The residue to notice first on this target is a lysine that sits just past a leucine on the surface the binder covers, so one spot offers both a positive charge and a greasy patch. The target is a peptidase/signaling protein from Afonbuvirus, and the chain shown may be one domain of it.

Target sequence: MDRNELIDKLKPYFKIQELVCPHCYSKFGETSWQFISTELLSTLYVLRTKIFNKPITINTWKAGGQFSQRGLRCNMCQLVKNKSSIYLSAHCLGKAIDFNVKDLDSNAVNNIVRQNAELFEYPIRLEANTDGWSHCDCYVPYNSKEKIVIFTA

The starting binder is a minibinder of 93 residues.

Starting binder sequence: QLIPEKYEIDATLNLEEGDYGIEIIIINAKTNEIIAIFRKSKNESSLDKPLTEEQKISILKAIDELREKAKKQGGELPDIVLEAIDELEKELQ

Here is the predicted structure of the unmutated complex.
């Protein structure tokens, strides 16, 4: 699927401000879609439309909520700015989301995702032992033998 | 006879300045280790460390692969990202 088609298919489910930090949205608005990796776009489409088929909560800042760093992070985001050296996170590469699925805790989310590994076009990582959210990213080495890699932070 | 290491090139946003900039991050695709960071703003560019000739070869290959991937996927890399990539390529040649 071409990248523009993938973005068009995601727009019924996500506004771009749900996927990027306020800093990025302020400068780029709708063109902020360009900073989200194709791998994450593909993964998000699978999660939303093939696996869970119900709302996924990522950022909420533009609607008055507290979440602003659950998608793309730039170097002005507090989690990035607080690092004393070069900081690289899958979020900074447009390859990660933190999210909630209604009525599912992070263990249930991870189990459901693992049971549907074949649906993903790209290998992914899932974070274990998160408290109150789930994390998924496409920051997996290209030679990974596993479709889903479990890691702890 | 050595096969060059496979690198991946990603861009991040540097939004602290009055004008925004691009950080091109070069990553070992096998290990996810950071090889180098190239920073491009409106009038300046820099690499964060010197590179070996083998590293330069691997980066140039990763640039070619990125351009081919963008063409195939019909994706539009932003002009500011393309300009940063072009300057990185020039720096390596």
């Amino acid at each position: 699927m071409d990248r523009n088609e993938l973005i068009d298919k995601l727009k019924p489910y996500f506004k771009i401000q749900e996927l990027v930090c306020p800093h990025c949205y302020s400068k780029f608005g709708e063109t902020s879609w360009q900073f989200i990796s194709t791998e994450l776009l593909s993964t998000l489409y699978v999660l939303r439309t093939k696996i869970f088929n119900k709302p996924i909560t990522i950022n909420t800042w533009k609607a008055g909520g507290q979440f602003s760093q659950r998608g793309l992070r730039c170097n002005m985001c507090q989690l990035v700015k607080n690092k004393s050296s070069i900081y690289l996170s899958a979020h900074c590469l447009g390859k990660a989301i933190d999210f909630n699925v209604k009525d599912l805790d992070s263990n249930a989310v991870n189990n459901i995702v693992r049971q549907n590994a074949e649906l993903f076009e790209y290998p992914i990582r899932l974070e274990a032992n998160t408290d109150g959210w789930s994390h998924c990213d496409c920051y997996v080495p290209y030679n990974s033998k596993e479709k889903i890699v479990i890691f702890t932070a | 006879q050595l096969i060059p290491e496979k690198y991946e090139i990603d861009a991040t946003l540097n939004l602290e300045e009055g004008d925004y900039g691009i950080e091109i991050i070069i990553i070992n695709a096998k290990t996810n280790e950071i090889i180098a960071i190239f920073r491009k703003s409106k009038n300046e560019s820099s690499l964060d460390k010197p590179l070996t000739e083998e590293q330069k070869i691997s980066i140039l290959k990763a640039i070619d692969e990125l351009r081919e991937k963008a063409k195939k996927q019909g994706g539009e890399l932003p002009d500011i990202v393309l300009e940063a990539i072009d300057e990185l390529e020039k720096e390596l040649q």

The lysine is K95, and the leucine is L93. In the starting model, the binder's first strand runs past them: E8 and D10 both form salt bridges with K95, and D10 also rests on L93. Further along the strand, L13 reaches C24 and F35, N14 hydrogen-bonds to N75, and L15 lies among H23, K27, C74 and M76. The binder's I25, I27 and I34 share the target's L88. Its helix 1 meets R3, T38 and E39, and its loop residues A29 and N32 meet Y142 and Y139.

Every structure and every binding effect described here is computed; nothing has been measured. "The template" means the best design so far, and each mutant is built from it and compared with it.

## Mutant 1: position 25

The replacement is I25->M, on the binder's second strand. I25 packs against the target's L88, a contact between two branched, nonpolar side chains.

Following I25->M, predicted binding to the target is reduced, and the template stays. The model gives M25 no dependable placement, so there are no new contacts to read. A likely reason is that methionine's long, flexible chain is harder to hold still against L88 than compact isoleucine.

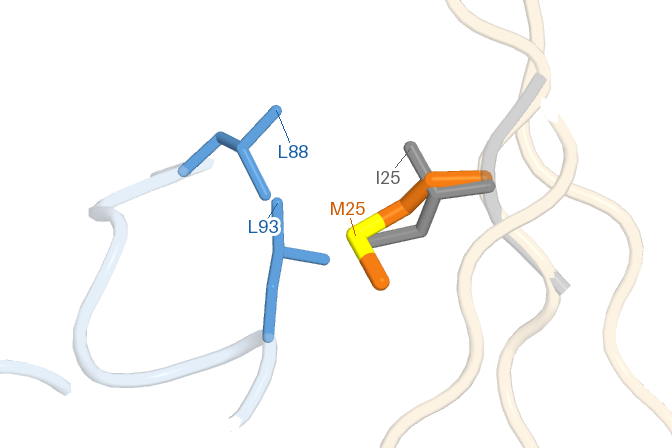
I25->M near the target's L88 and L93, with the old side chain in gray, the new one in orange, the target's residues in blue, and the mutant laid onto the earlier design's pose. Each close-up shows one of several predicted models, with close polar atoms joined by dashes; the description keeps to bonds found in a majority of the models.

## Mutant 2: position 34

I34->M makes the same exchange in a binder loop. I34 is another of the residues resting on the target's L88.

I34->M leaves the binder's expected hold on the target looser than the template's, so the template is again kept. M34 has no reliable modelled position either. The same inference fits: a floppier side chain gives up some of isoleucine's snug contact.

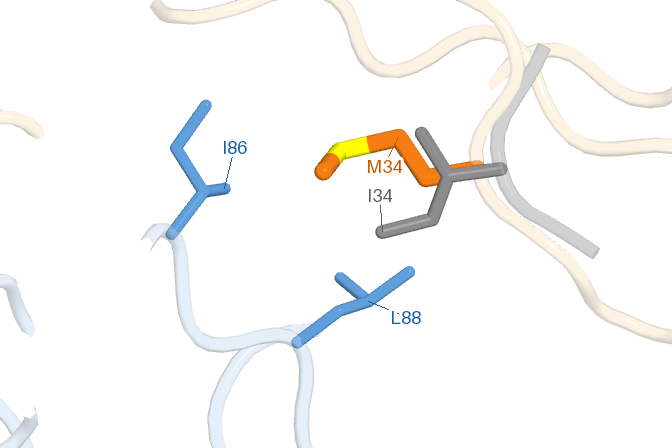
I34->M beside the target's I86 and L88.

## Mutant 3: position 73

Q73->E turns a neutral side chain into a negative one at the end of the binder's helix 1. Q73 pairs backbone to backbone with the target's R3, and it hydrogen-bonds to and packs against T38.

With Q73->E, this binder is predicted to grip the target better, and it becomes the template. E73 keeps every contact Q73 had. It also comes close to the target's E39, a like charge that should be unhelpful, so the contacts don't explain the gain.

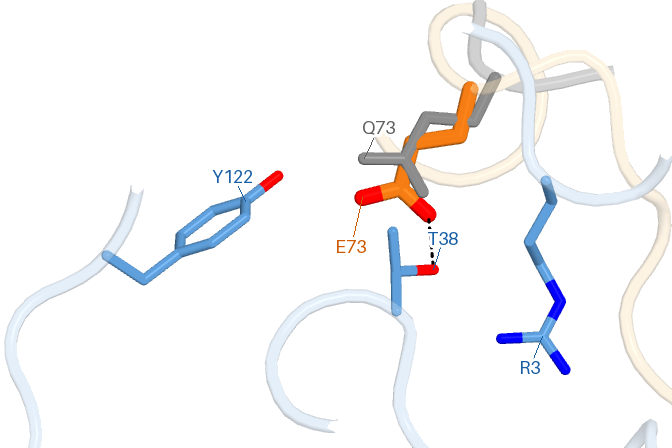
Q73->E near the target's R3, T38 and Y122.

## Mutant 4: position 20

Y20->V trades a large aromatic residue for a small aliphatic one on the binder's second strand. Y20 packs against the target's F28.

Y20->V against the template, on predicted binding: advantage to the mutant, which becomes the new template. V20 still packs against F28, while the binder's L15 loses its touch on M76. Valine may suit this spot because it meets F28 without bringing a polar hydroxyl, but the contact list alone doesn't show a gain.

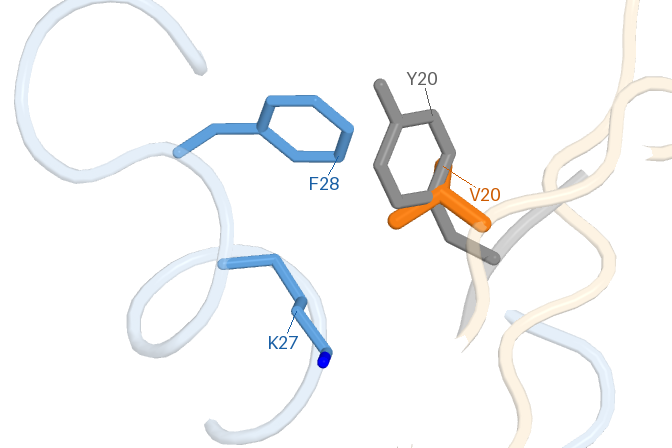
Y20->V against the target's K27 and F28.

## Mutant 5: position 14

N14->F puts a bulky aromatic ring in the binder's first strand. N14 hydrogen-bonds to the target's N75 and packs against it, one polar side chain meeting another.

Following N14->F, binding is predicted to be greatly reduced, and the template stands. F14 has no trustworthy placement. Phenylalanine's side chain can't hydrogen-bond to N75, which probably accounts for part of the loss.

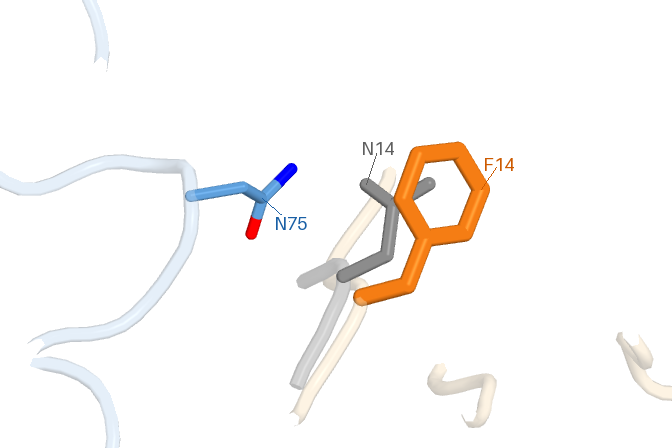
N14->F facing the target's N75.

## Mutant 6: position 10

D10->S shortens the side chain that serves the lysine from the opening. D10 forms a salt bridge with the target's K95 and packs against L93.

D10->S leaves the modelled hold on the target looser than before, and the template is unchanged. S10 still packs against L93 but no longer pairs with K95. The binder's E8 takes up a salt bridge with that lysine instead, which apparently doesn't make up for losing the charge at position 10.

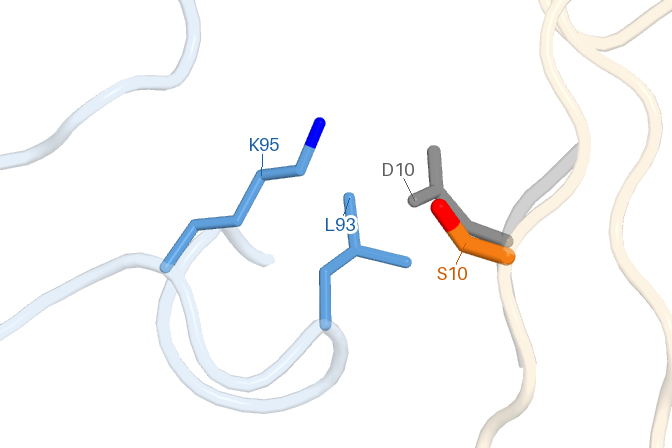
D10->S near the target's L93 and K95.

## Mutant 7: position 73

E73->I returns to the end of helix 1 and removes its polar group. E73 has the backbone pairing with the target's R3, the hydrogen bond to T38, and the closeness to E39.

With E73->I, this binder is expected to grip the target much worse, so the template remains. I73 can't be placed with confidence. Isoleucine's side chain has nothing to offer T38 as a hydrogen-bond partner, a plausible cause of the drop.

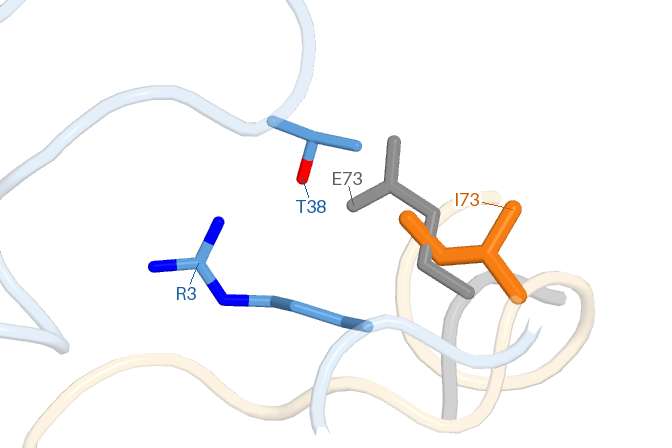
E73->I near the target's R3 and T38, with the mutant laid onto the earlier design's pose.

## Mutant 8: positions 6, 14 and 73

Three replacements arrive together: K6->H, N14->F and E73->Q. K6 packs against the target's Y142 from a binder loop, N14 holds N75, and E73 holds R3 and T38.

K6->H, N14->F and E73->Q against the template, on predicted binding: a large advantage to the template. None of the three new residues has a dependable pose. N14->F has already shown a large predicted loss by itself, so it is the likeliest culprit, though this mutant can't separate the three.

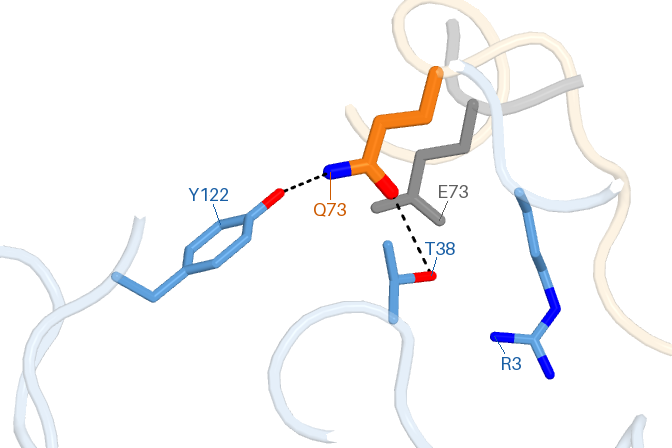
E73->Q near the target's R3, T38 and Y122.

## Mutant 9: positions 10, 30 and 73

D10->R, K30->E and E73->K reverse the charge at three places. D10 pairs with the target's K95, K30 only grazes P141 and Y142 from its loop, and E73 works at R3 and T38.

Following these three replacements, predicted binding is strongly reduced, and the template holds. The model places none of the new side chains reliably. R10 would set a positive charge near positive K95, which probably hurts, but the shares can't be divided.

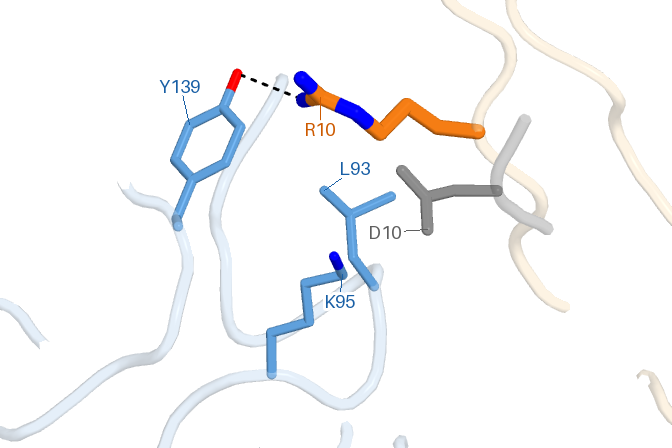
D10->R near the target's L93, K95 and Y139.

## Mutant 10: position 15

L15->T swaps a greasy residue for a smaller, partly polar one on the first strand. L15 packs against the target's H23, K27 and C74, and its backbone hydrogen-bonds to N75.

L15->T leaves the binder's computed hold on the target far looser than the template's, and the template doesn't change. T15 keeps K27, C74 and the backbone bond but loses H23. A new salt bridge from the binder's E8 to K95 doesn't rescue it. The likely reason is that threonine has less nonpolar surface to fill this pocket.

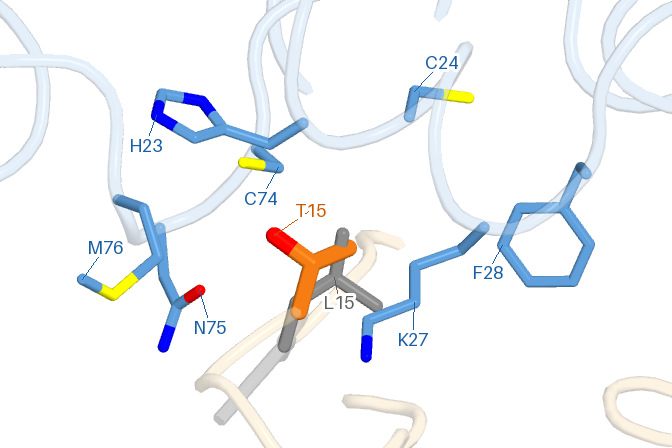
L15->T among the target's H23, C24, K27, F28, C74, N75 and M76.

## Mutant 11: positions 6, 15 and 73

K6->H, L15->F and E73->Q come as a set. K6 packs against the target's Y142, L15 sits among H23, K27 and C74, and E73 holds R3 and T38 close to E39.

With all three, this binder is predicted to grip the target better, and it becomes the template. H6 stays on Y142. F15 keeps L15's contacts and adds M76. Q73 keeps its bonds and gains one to E39, while N14 loses its packing on N75. The larger nonpolar ring at 15 plausibly helps, but nothing here isolates it from the other two.

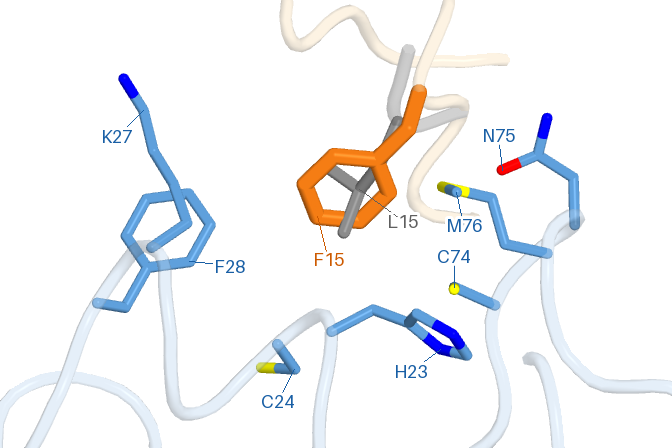
L15->F among the target's H23, C24, K27, F28, C74, N75 and M76.

## Mutant 12: position 15

F15->Y adds a single hydroxyl to the ring. F15 packs against the target's H23, K27, C74 and M76, and its backbone bonds to N75.

F15->Y against the template, on modelled binding: a large advantage to the template. Y15 keeps the backbone bond and M76 but loses H23, K27 and C74. The added polar group probably sits poorly in a pocket that F15 fills with nonpolar surface.

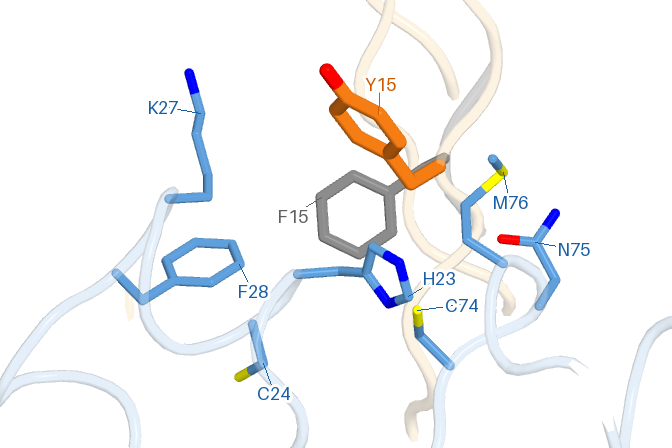
F15->Y among the target's H23, C24, K27, F28, C74, N75 and M76.

## Mutant 13: positions 6, 15 and 37

H6->G, F15->Q and I37->F are made together. H6 packs against the target's Y142, F15 fills its pocket, and I37 packs against I86 from the binder's third strand.

Following this trio, binding is predicted to be greatly reduced, and the template stays. No new side chain has a credible pose. Glycine has no side chain to lay on Y142, and glutamine is polar where F15 was greasy; either could contribute.

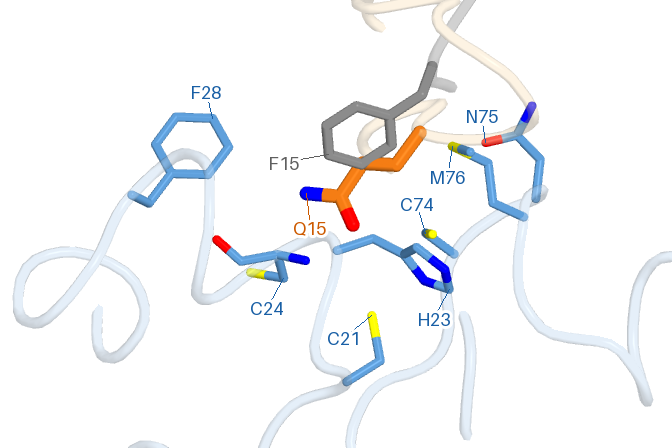
F15->Q near the target's C21, H23, C24, F28, C74, N75 and M76, with the mutant laid onto the earlier design's pose.

## Mutant 14: positions 10, 73 and 75

The replacements are D10->W, Q73->L and G75->D. D10 serves the target's K95 and L93, Q73 bonds to R3, T38 and E39, and G75 just brushes R3.

Together they leave the expected hold on the target much looser than the template's, which is retained. All three new residues lack a confident placement. Tryptophan and leucine both give up groups that had polar partners, a reasonable but unproven explanation.

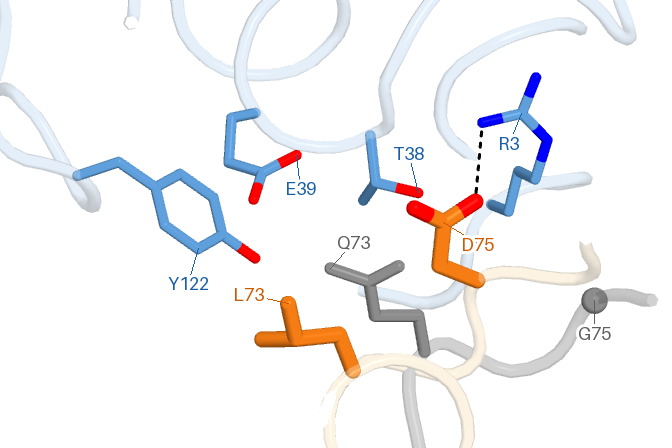
Q73->L and G75->D near the target's R3, T38, E39 and Y122.

## Mutant 15: position 30

K30->T replaces a long, charged side chain with a short, neutral one in a binder loop. K30 has only light contact with the target's P141 and Y142.

With K30->T, this binder is predicted to grip the target better, and it becomes the template. T30 touches P141 lightly and no longer reaches Y142, so the contacts don't account for the improvement.

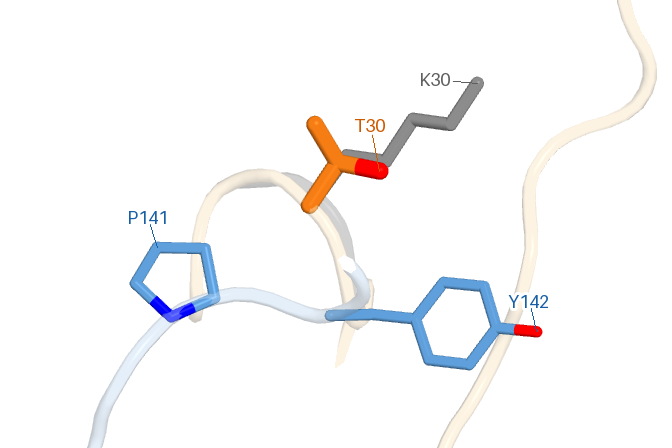
K30->T near the target's P141 and Y142.

## Mutant 16: positions 11, 13 and 15

A11->L, L13->M and F15->V rework the first strand's nonpolar residues. A11 grazes the target's C92 and L93, L13 packs against C24, F28 and F35, and F15 fills the pocket by H23 and C74.

A11->L, L13->M and F15->V against the template, on predicted binding: a large advantage to the template. None of the new side chains is placed dependably. All three remain nonpolar, so size and shape are the likelier issue, with valine notably smaller than phenylalanine.

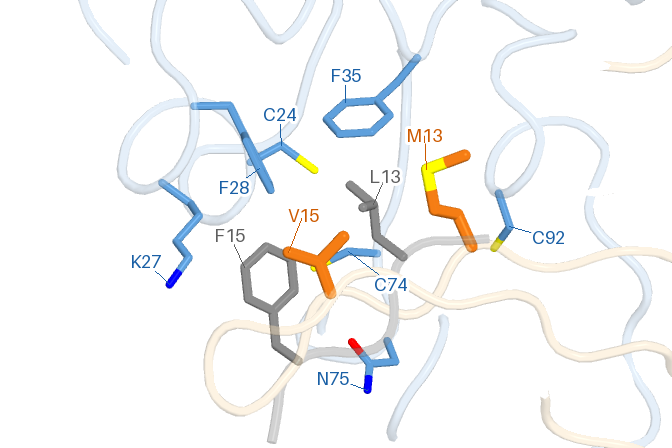
F15->V and L13->M near the target's C24, K27, F28, F35, C74, N75 and C92.

## Mutant 17: positions 10, 15 and 30

The set is D10->V, F15->P and T30->E. D10 pairs with the target's K95, F15 fills its pocket and bonds to N75 through its backbone, and T30 lightly touches P141.

Following these replacements, predicted binding is greatly reduced, and the template is kept. V10 holds L93 but not K95. P15 keeps C74 and M76 but loses H23, K27 and the backbone bond. E30 gains Y142, and the binder's E23 gains a hydrogen bond to N75. Proline's backbone has no N–H, which may be why the bond at 15 disappears.

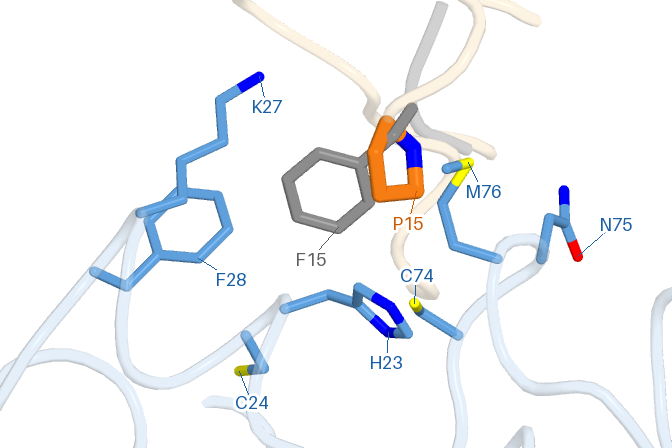
F15->P among the target's H23, C24, K27, F28, C74, N75 and M76.

## The best design

The overall best is the K30->T mutant, which differs from the starting binder by K6->H, L15->F, Y20->V and K30->T. Position 73 is back to its original glutamine. Its predicted binding is far better than the start's, and its interface is modelled with confidence.

Best binder sequence: QLIPEHYEIDATLNFEEGDVGIEIIIINATTNEIIAIFRKSKNESSLDKPLTEEQKISILKAIDELREKAKKQGGELPDIVLEAIDELEKELQ

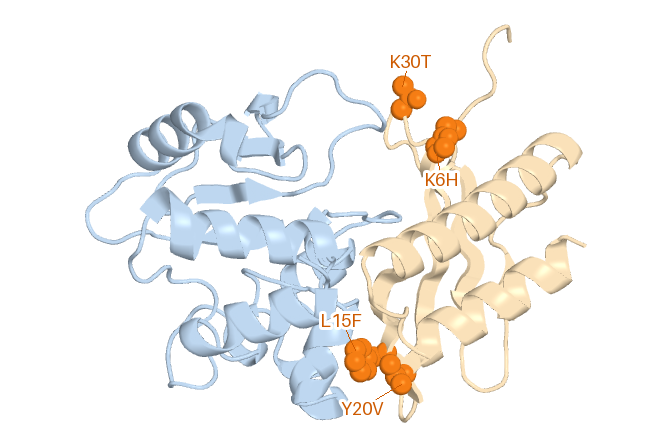
The whole final complex, with the target in pale blue, the binder in pale orange, and the side chains that differ from the start as orange spheres.

## What this target wants from a binder

The predictions favor a large, purely nonpolar side chain at binder position 15, in the pocket formed by H23, K27, C74 and M76. Leucine serves and phenylalanine is in the best design, though it arrived with two other replacements. Threonine and tyrosine each lose heavily on their own; glutamine, valine and proline appear only in losing sets.

Next door, keep asparagine at 14 for N75, since phenylalanine there is costly alone. Keep aspartate at 10 for K95: serine alone is worse, and arginine, tryptophan and valine fail only in company, so their own cost is unknown.

At 73, a side chain that can hydrogen-bond to T38 is favored. Glutamine and glutamate both work, and the choice between them is unsettled. Isoleucine is clearly poor, while lysine and leucine are tested only in sets.

Against L88, the predictions prefer isoleucine to methionine at 25 and 34. Valine beats tyrosine at 20, beside F28, and threonine beats lysine at 30, at the edge of the interface. Histidine at 6 keeps the contact with Y142, but its own effect is never isolated.